A glutamate on a strand of the target, close to an acidic helix, is the landmark of this binding site. The target is the UvrD-like helicase C-terminal domain of RexA, an exonuclease/helicase subunit from Lactococcus lactis subsp. cremoris, and the binder is a 69-residue miniprotein. All structures and binding outcomes here come from computer prediction, not from measurement.

Target sequence: VQGNISDYPVEAEKDFYPELLLYKENTSEEEIEDSEVKISDGEIKGAAQEIKKLIEYGVEPKDIAILVRSKSNNNKIEDILLSYDIPVVLDEGRVDFLKSMEVLIMLDVLRAIDNPLYDLSLVAMLRSPLFGFNEDELTRISVQGSRDLRFWDKILLSLKKEGKNPELINLSLEQKLKAFNQKFTEWRKLVNKIPIHRLLWKIYTETYYFDYVGALKNGEMRQANLQALSVRAESYESSGYKGLFKFVRLINKFMEQNNDLASVNIKLPQNAVRVMTFHKSKG

Starting binder sequence: GPRATRLSFLYRGNRVTIHSLPAKSPNADSIDIIILTHDGEEYEMEMKNATSDEAQQFAKDKIDYLDSQ

The two are predicted to dock like this:
């Protein structure tokens, strides 16, 4: 890659010389766009030392940028810069994917995995394209126990044929419930054992949901939204979020944004070194 | 569209990470989720419609309080 250090969005405000660029010279540029660019710890430490010198000279962190080819090294860059007491800001991507129906369905799936006693999310998952339970099937399950029982308990009664109306769990419904329970139980065992972004892709693959949304109107956009959810999960896991509950809670907080009177403060550039992705097709 | 960011810095040796979730429309709130570690314990806080300086100061105030305990 041949790259010039440039001051991303501050060129009109400040002296942005000097700038720092992390890149590999003389690598085949045609084939790097979709591959990880590996940057050694030593290269990052060298950049951090130069950044410290600039800051000691009086350059503000917000006037310094690190240009990288991909986000694959961002966590390592963050950790090393922090070890030199250098504040850093990373771009975590767009958030408009959270309005989509395909993502909302996945949030119900994650809520149910976290707590299957939450009936609304559990039933939403069962009714979703992932499992496709219809109203008749859900009713047959529902009548296996009293109104006081959680829907999860009614599923368990249905599987054992120990509910109030065991004859209503016909062979087709029983087979459907067994298939659901096998997958759902496996996913619940994986919570906190694998990263949330890997759990998401396991669910997408095992239920064929990624392919399903791809076949709908605007399918490529819907698939991109499911990818964005996975990327967001990975970002939060790497930066300090742990556990499925916290991830879902964060996303729910974002989705609660609907205030029409909220003060939109003009955000000044954060006083931190910016890590920016270089896109070769533009320059 | 509006983009989320992650700001990280040290304050008195404590790592602070602030996830900034921009308003998704002109009428929505922006949200900052603040995560910090102090003496091995993790703390999480939330602010709506804060500037970056306000979120950073809130995190620093929390650390100062914890140091005073």
């Amino acid at each position: 890659v041949q790259g010039n250090i440039s001051d991303y969005p501050v060129e009109a405000e400040k002296d942005f010389y000097p700038e720092l660029l992390l890149y590999k010279e003389n690598t085949s540029e045609e084939e790097i766009e979709d591959s990880e660019v590996k940057i050694s710890d030593g290269e990052i430490k060298g950049a951090a030392q130069e950044i410290k010198k600039l800051i000691e000279y009086g350059v503000e962190p917000k006037d310094i940028a690190i240009l990288v080819r991909s986000k694959s090294n961002n966590n390592k860059i963050e950790d090393i810069l922090l070890s030199y007491d250098i504040p850093v800001v990373l771009d975590e991507g767009r958030v408009d994917f959270l309005k989509s129906m395909e993502v909302l369905i996945m949030l119900d799936v994650l809520r149910a995995i976290d707590n299957p006693l939450y009936d609304l999310s559990l039933v939403a998952m069962l009714r979703s394209p992932l499992f496709g339970f219809n109203e008749d099937e859900l009713t047959r399950i529902s009548v296996q126990g009293s109104r006081d029982l959680r829907f999860w308990d009614k599923i368990l009664l249905s599987l054992k044929k120990e509910g109030k109306n065991p004859e209503l769990i016909n062979l087709s419904l029983e087979q459907k419930l067994k298939a659901f329970n096998q997958k759902f139980t496996e996913w619940r065992k994986l919570v906190n054992k694998i990263p949330i972004h890997r759990l998401l892709w396991k669910i997408y693959t095992e239920t064929y949901y990624f392919d399903y949304v791809g076949a709908l109107k605007n399918g490529e956009m819907r698939q991109a939204n499911l990818q964005a959810l996975s990327v967001r999960a990975e970002s939060y896991e790497s930066s300090g979020y742990k556990g499925l509950f916290k991830f879902v809670r964060l996303i729910n907080k974002f989705m609660e944004q609907n205030n029409d009177l909220a003060s939109v403060n003009i955000k000044l550039p954060q006083n931190a070194v910016r890590v920016m992705t270089f896109h070769k097709s533009k320059g | 569209g509006p983009r989320a960011t992650r700001l990280s810095f040290l304050y008195r040796g404590n790592r602070v990470t602030i996830h900034s979730l921009p308003a998704k429309s002109p009428n929505a709130d922006s949200i900052d989720i603040i995560i910090l570690t102090h003496d091995g314990e993790e703390y999480e806080m939330e602010m709506k419609n804060a500037t970056s300086d306000e979120a950073q100061q809130f995190a620093k105030d929390k650390i100062d309080y914890l140091d005073s305990q």

That glutamate is the target's Glu92, and the binder's first strand pairs with the stretch that carries it. Each mutant carries one or more replacements in the binder and is compared with the template, the best design up to that point.

Would Arg6His make the binder better? Probably not; it is predicted to be worse, and the template stays. Arg6, on the first strand, forms salt bridges with the target's Glu78 and Glu92 and hydrogen bonds with its Asn75 and Ser238. The mutant has no reliable placement on the target. Histidine is shorter and mostly uncharged, so it probably cannot serve both glutamates.

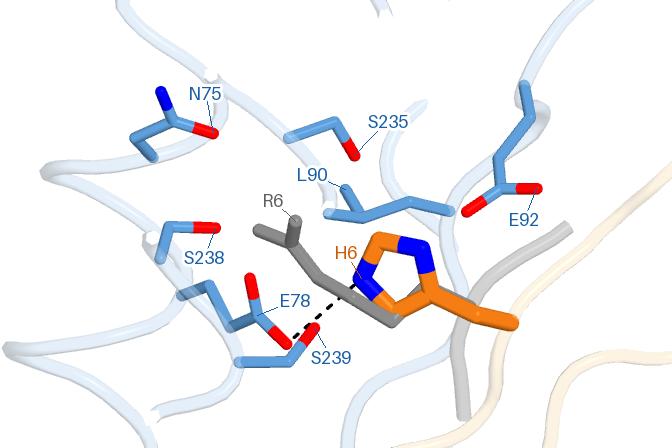
Arg6His beside the target's Asn75, Glu78 and Glu92, with the old side chain gray, the new one orange and target residues blue. Each close-up shows one of several predicted models, with close polar atoms joined by dashes; some don't hold up in repeat predictions, and the text doesn't count them.

How does Glu44Trp alter the interaction with the target? The predicted interaction is diminished, so the replacement is dropped. Glu44, on the fourth strand, makes a salt bridge with the target's Arg249. Tryptophan gives up that charge and adds a large ring, which may be hard to accommodate, though the modelled complex is too uncertain to show this.

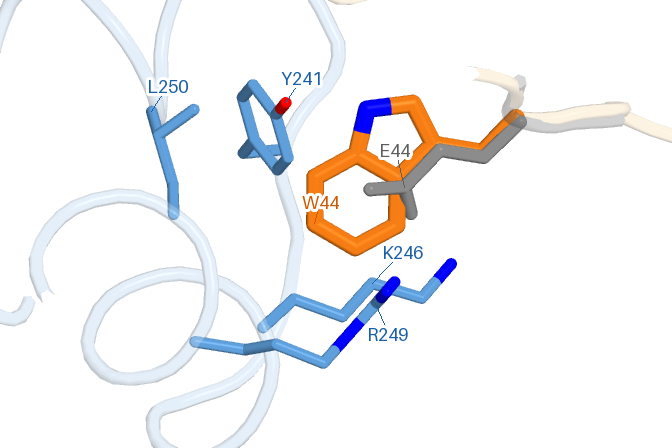
Glu44Trp, overlaid on the template's pose, near the target's Tyr241 and Arg249.

Good or bad for binding: Glu44His? Good, by prediction, and this mutant becomes the template. The salt bridge to Arg249 goes, but His44 hydrogen bonds with the target's Tyr241 and rests against it. The binder also shifts, gaining backbone hydrogen bonds from its Pro2 to the target's Val95 and from its Lys24 to the target's Asp260. The salt bridge is evidently dispensable, and a small polar ring seems to fit better than tryptophan.

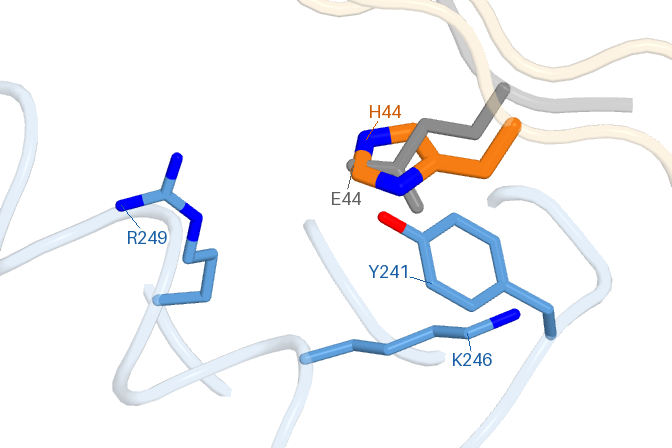
Glu44His with the target's Tyr241, Lys246 and Arg249.

True or false: with Lys24Met and Ile33Ala, the binder no longer binds as well as the template? False; it is predicted to bind better, and both replacements are carried forward. Loop residue 24 leaves the target's Asp260 and Leu261 and, as methionine, lies against its Val95. On the third strand, Ile33 has no lasting contact, whereas Ala33 nestles against the target's Ala224 and Gln227. The binder shifts again, bringing its His19 onto the target's Glu220 and Ala224. A smaller side chain may let the sheet approach this helix, but neither replacement is tested alone.

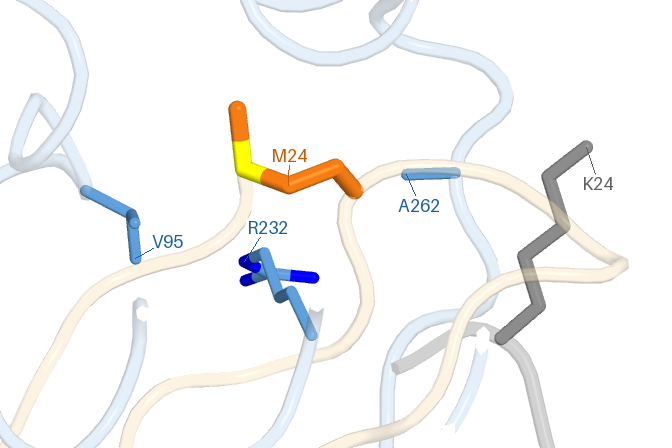
Lys24Met, with the old binder overlaid on the new pose, near the target's Val95, Arg232 and Ala262.

Would Pro2Ala with Thr37Ser improve the binder? Probably not; predicted binding looks unchanged, and neither is kept. Pro2 has a backbone hydrogen bond with the target's Val95, while Ala2 only grazes that loop. Position 37, on the third strand, makes no lasting contact as either residue. The lost bond seems to matter little here.

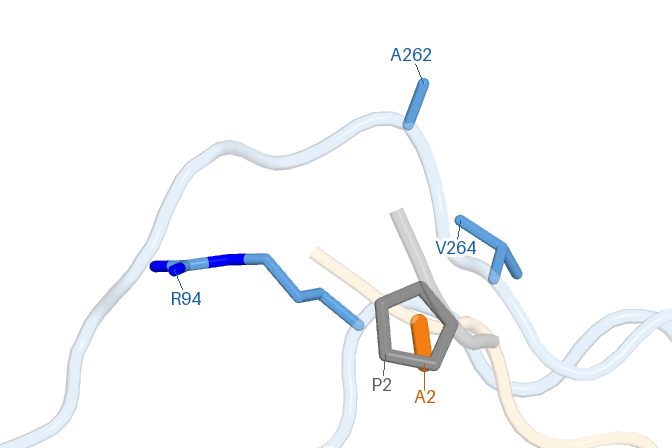
Pro2Ala near the target's Arg94, Ala262 and Val264.

What do Pro2Asn, Pro22Tyr and Pro26Ile together do to the interaction? They greatly diminish it in the prediction, and the template stands. Pro2 and Pro22 both meet the target's Val95, by a backbone bond and by packing respectively, while Pro26 just brushes its Leu261. The mutant finds no dependable position. Removing these prolines may loosen the binder's backbone, or tyrosine may crowd Val95; the effects cannot be separated.

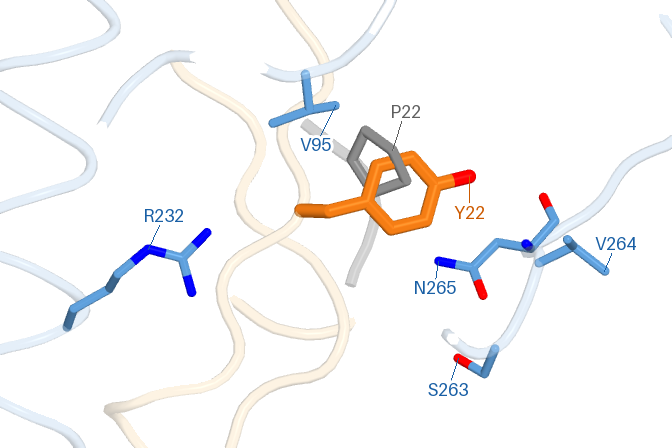
Pro22Tyr, overlaid on the template's pose, near the target's Val95, Arg232 and Val264.

Is Ile35Thr good or bad for binding? Very bad, as modelled, and it is discarded. Ile35, on the third strand, leans on the target's Glu220 and Gln223, and with threonine no convincing complex emerges. Both residues branch at the beta carbon and suit strands, so the likely loss is isoleucine's larger nonpolar surface. Even polar target residues have carbon stems that can pack against it.

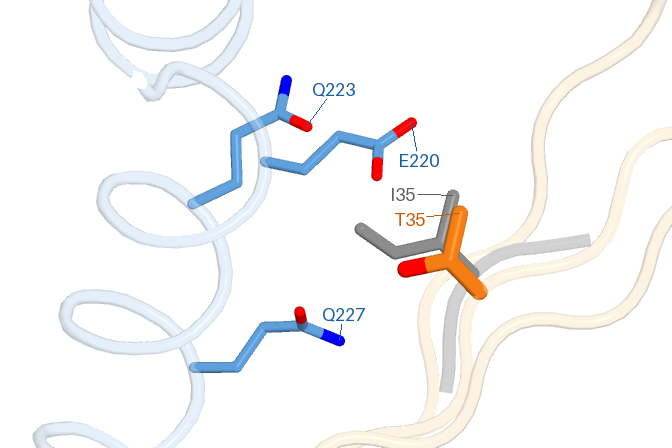
Ile35Thr, overlaid on the template's pose, beside the target's Glu220, Gln223 and Gln227.

True or false: Gly1Gln, Ala4Tyr and Met45Glu leave the binder behind the template? True; it is expected to bind less well, and none is kept. Gln1 packs against the target's Arg94, which glycine hardly reaches. Tyr4 retains the backbone bonds to the target's Glu92 and Gly93 and adds packing on its Glu92, Val95 and Met221. On the fourth strand, however, Glu45 loses the backbone hydrogen bond that Met45 makes with the target's Gln227. That loss may contribute, and added contacts clearly do not guarantee a better prediction.

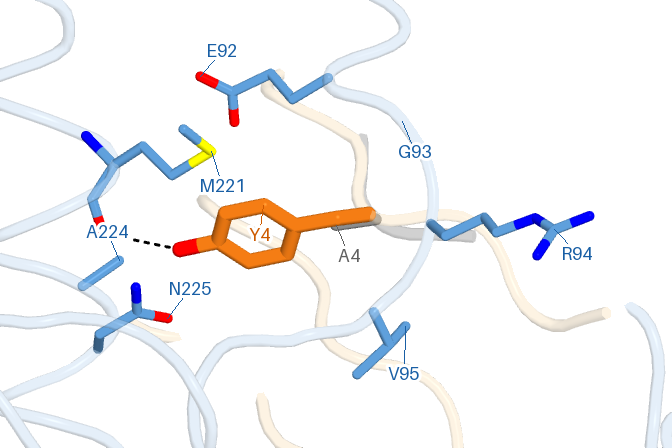
Ala4Tyr among the target's Glu92, Gly93, Val95 and Met221.

Would Ser8Thr, Met24Leu and Ala33Leu make a better binder? Probably not; the prediction is far worse, so the template remains. On the first strand, Thr8 reproduces serine's contacts with the target's Glu78, Leu82 and Val88. Leu24 moves from the target's Val95 to its Asn258, and Leu33 loses alanine's fit against Ala224 and Gln227. The binder shifts, taking its His19 off the same helix. Like isoleucine before it, leucine may be too large at position 33, though its share of the damage is unknown.

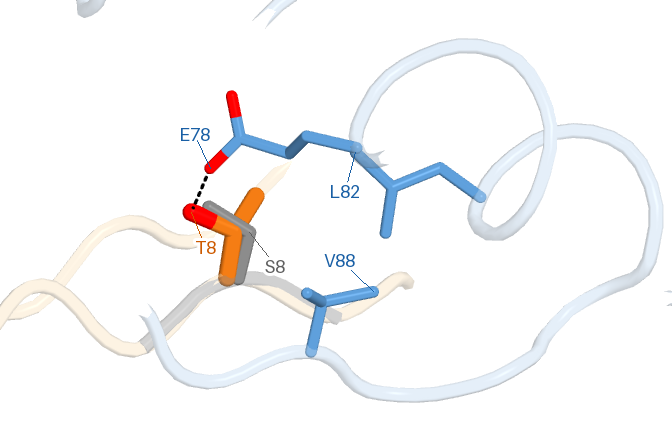
Ser8Thr, with the old binder overlaid on the new pose, beside the target's Glu78, Leu82 and Val88.

How does Arg6Ser change the interaction? The modelled interaction is weakened, and arginine stays. Ser6 keeps the backbone pairing with the target's Leu90 and hydrogen bonds with its Glu92, but the salt bridges and the bond to Asn75 vanish. The binder's His19 also lets go of Glu92. Taken with the histidine mutant, this suggests that the acidic patch prefers a long, positive side chain.

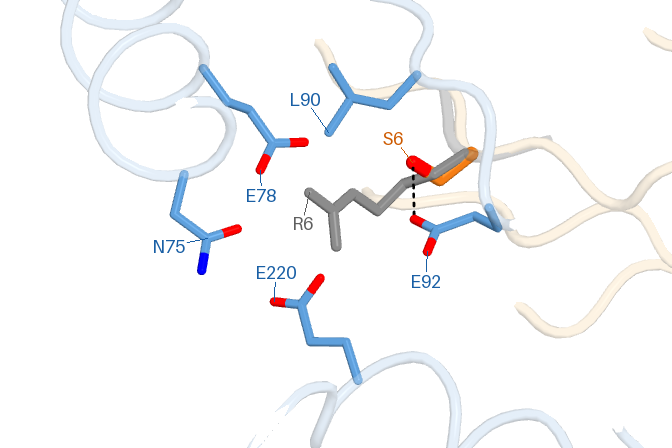
Arg6Ser with the target's Asn75, Glu78, Leu90 and Glu92.

Good or bad for binding: Leu7Tyr? Neither, according to the prediction, and the template is unchanged. Leu7, on the first strand, rests on the target's Gln270; tyrosine does too and also reaches its Ala272. Meanwhile the binder's Ser52 loses its hold on Gln270, so gain and loss may cancel.

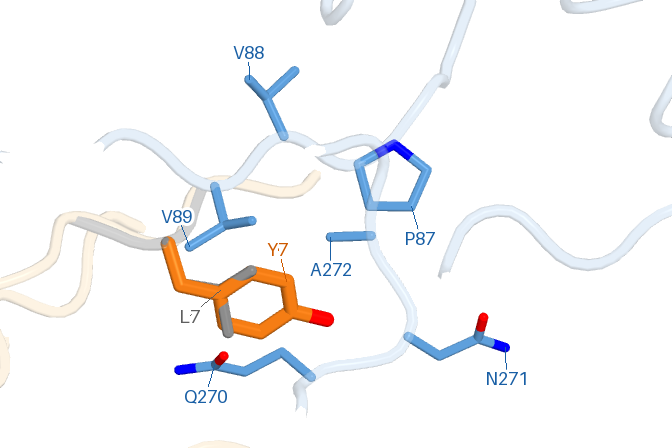
Leu7Tyr near the target's Pro87, Val89, Gln270 and Ala272.

True or false: with Pro2Ala, Leu21Met and Ala28Gly, the binder falls short of the template? False; predicted binding improves, and this mutant is the new template. Ala2 keeps the backbone bond to the target's Val95 this time, and loop position 28 has no lasting contact before or after. On the second strand, Leu21 only skims the target, whereas Met21 packs against its Met221 and Ala224. The binder's Met24 also moves from Val95 into a largely hydrophobic pocket that includes the target's Phe97, Val103 and Ala228. This packing plausibly explains the gain, but no single replacement can take the credit.

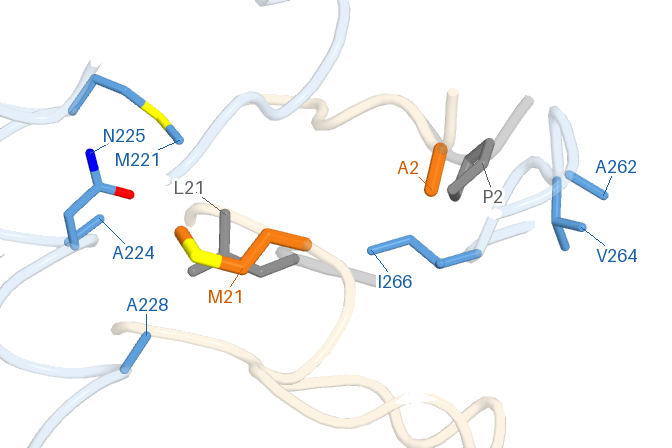
Leu21Met and Pro2Ala with the target's Met221, Ala224, Ala228 and Val264.

Would Ser25Ala, Ile31Val and Ala50Thr help? Probably not; the mutant is modelled as worse and is set aside. Loop residue Ser25 lies against the target's Arg232, a contact that alanine loses. Val31, on the third strand, still meets the target's Ala228 and Val231, and Thr50 keeps a loop's backbone bond to its Lys267. Yet the binder's Met24 slips away from Val103, Ala228 and Leu229, which suggests that its fit depends on nearby residues.

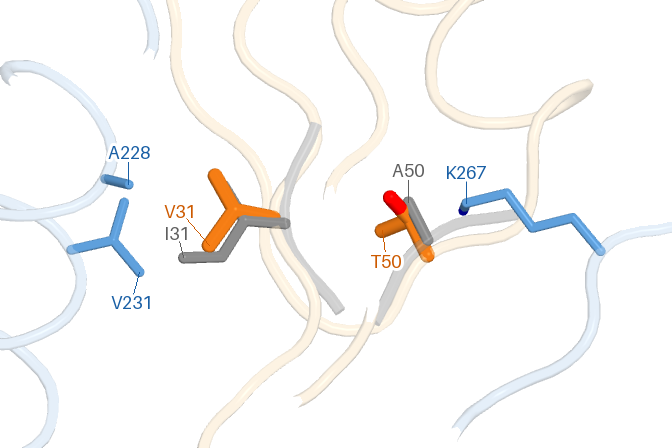
Ile31Val and Ala50Thr with the target's Ala228, Val231 and Lys267.

What happens to the interaction with Arg6Trp, Met24Trp and Ile31Met? It is predicted to be greatly diminished, and all are rejected. In the template, Arg6 bridges the target's Glu78, Glu92 and now Glu220, Met24 sits among its Phe97, Leu229 and Phe254, and Ile31 covers its Ala228 and Val231. The mutant cannot be placed with confidence. Losing arginine is already costly on its own, and a rigid tryptophan may also overfill the pocket at position 24.

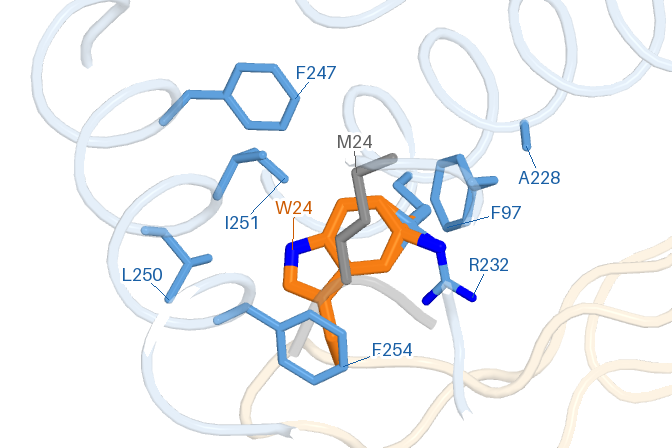
Met24Trp among the target's Phe97, Ala228, Arg232 and Phe254.

Are Arg15His and Ser20Pro good or bad for binding? Very bad, by prediction, so the template is retained. Both lie on the second strand. Arg15 forms salt bridges with the target's Glu78 and Asp79 and lies across its Leu82, while Ser20 scarcely reaches the target. No trustworthy arrangement emerges for the mutant. Histidine probably forfeits the salt bridges, and proline, lacking a backbone amide hydrogen, may disrupt the sheet; either could be responsible.

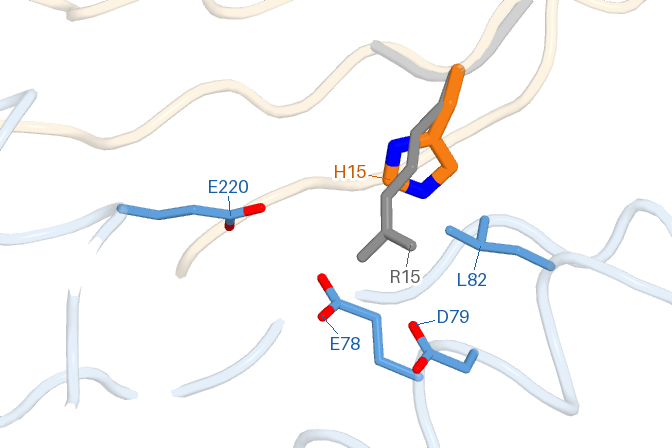
Arg15His, overlaid on the template's pose, near the target's Glu78, Asp79 and Leu82.

The best design overall carries Pro2Ala, Leu21Met, Lys24Met, Ala28Gly, Ile33Ala and Glu44His. It is predicted to be far better than the starting binder, and its interface is modelled with confidence.

Final binder sequence: GARATRLSFLYRGNRVTIHSMPAMSPNGDSIDAIILTHDGEEYHMEMKNATSDEAQQFAKDKIDYLDSQ

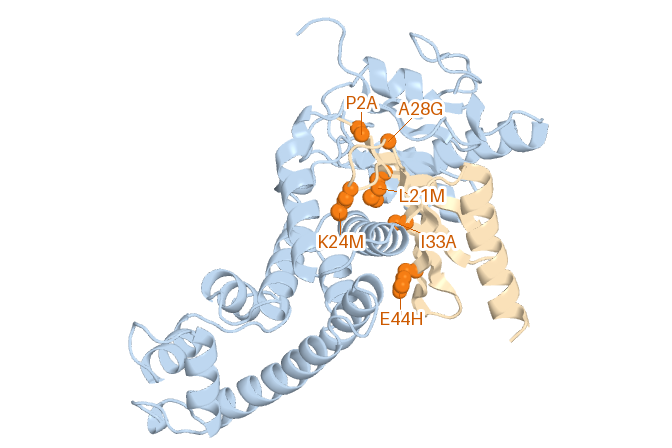
The final complex, with the target pale blue, the binder pale orange and side chains that differ from the start as orange spheres.

The predictions favor a binder whose first strand pairs with the target's backbone from Val88 to Gly93, with arginine at position 6 facing the acidic patch around Glu78 and Glu92. Arginine at 15 complements the same patch, though that evidence comes from a combined mutant. Against the target's helix from Glu220 to Arg232, they favor nonpolar isoleucine at 35 and, within combined changes, small alanine at 33 and flexible methionines at 21 and 24, the latter reaching the Phe97 pocket. Histidine is the preferred residue tried at 44, where it ends up against the target's Trp201, and position 7 accepts leucine or tyrosine. The predictions argue against shortening or neutralizing Arg6, making position 35 polar or putting tryptophan at 44, and less certainly against added bulk at 24 or 33 and proline at 20.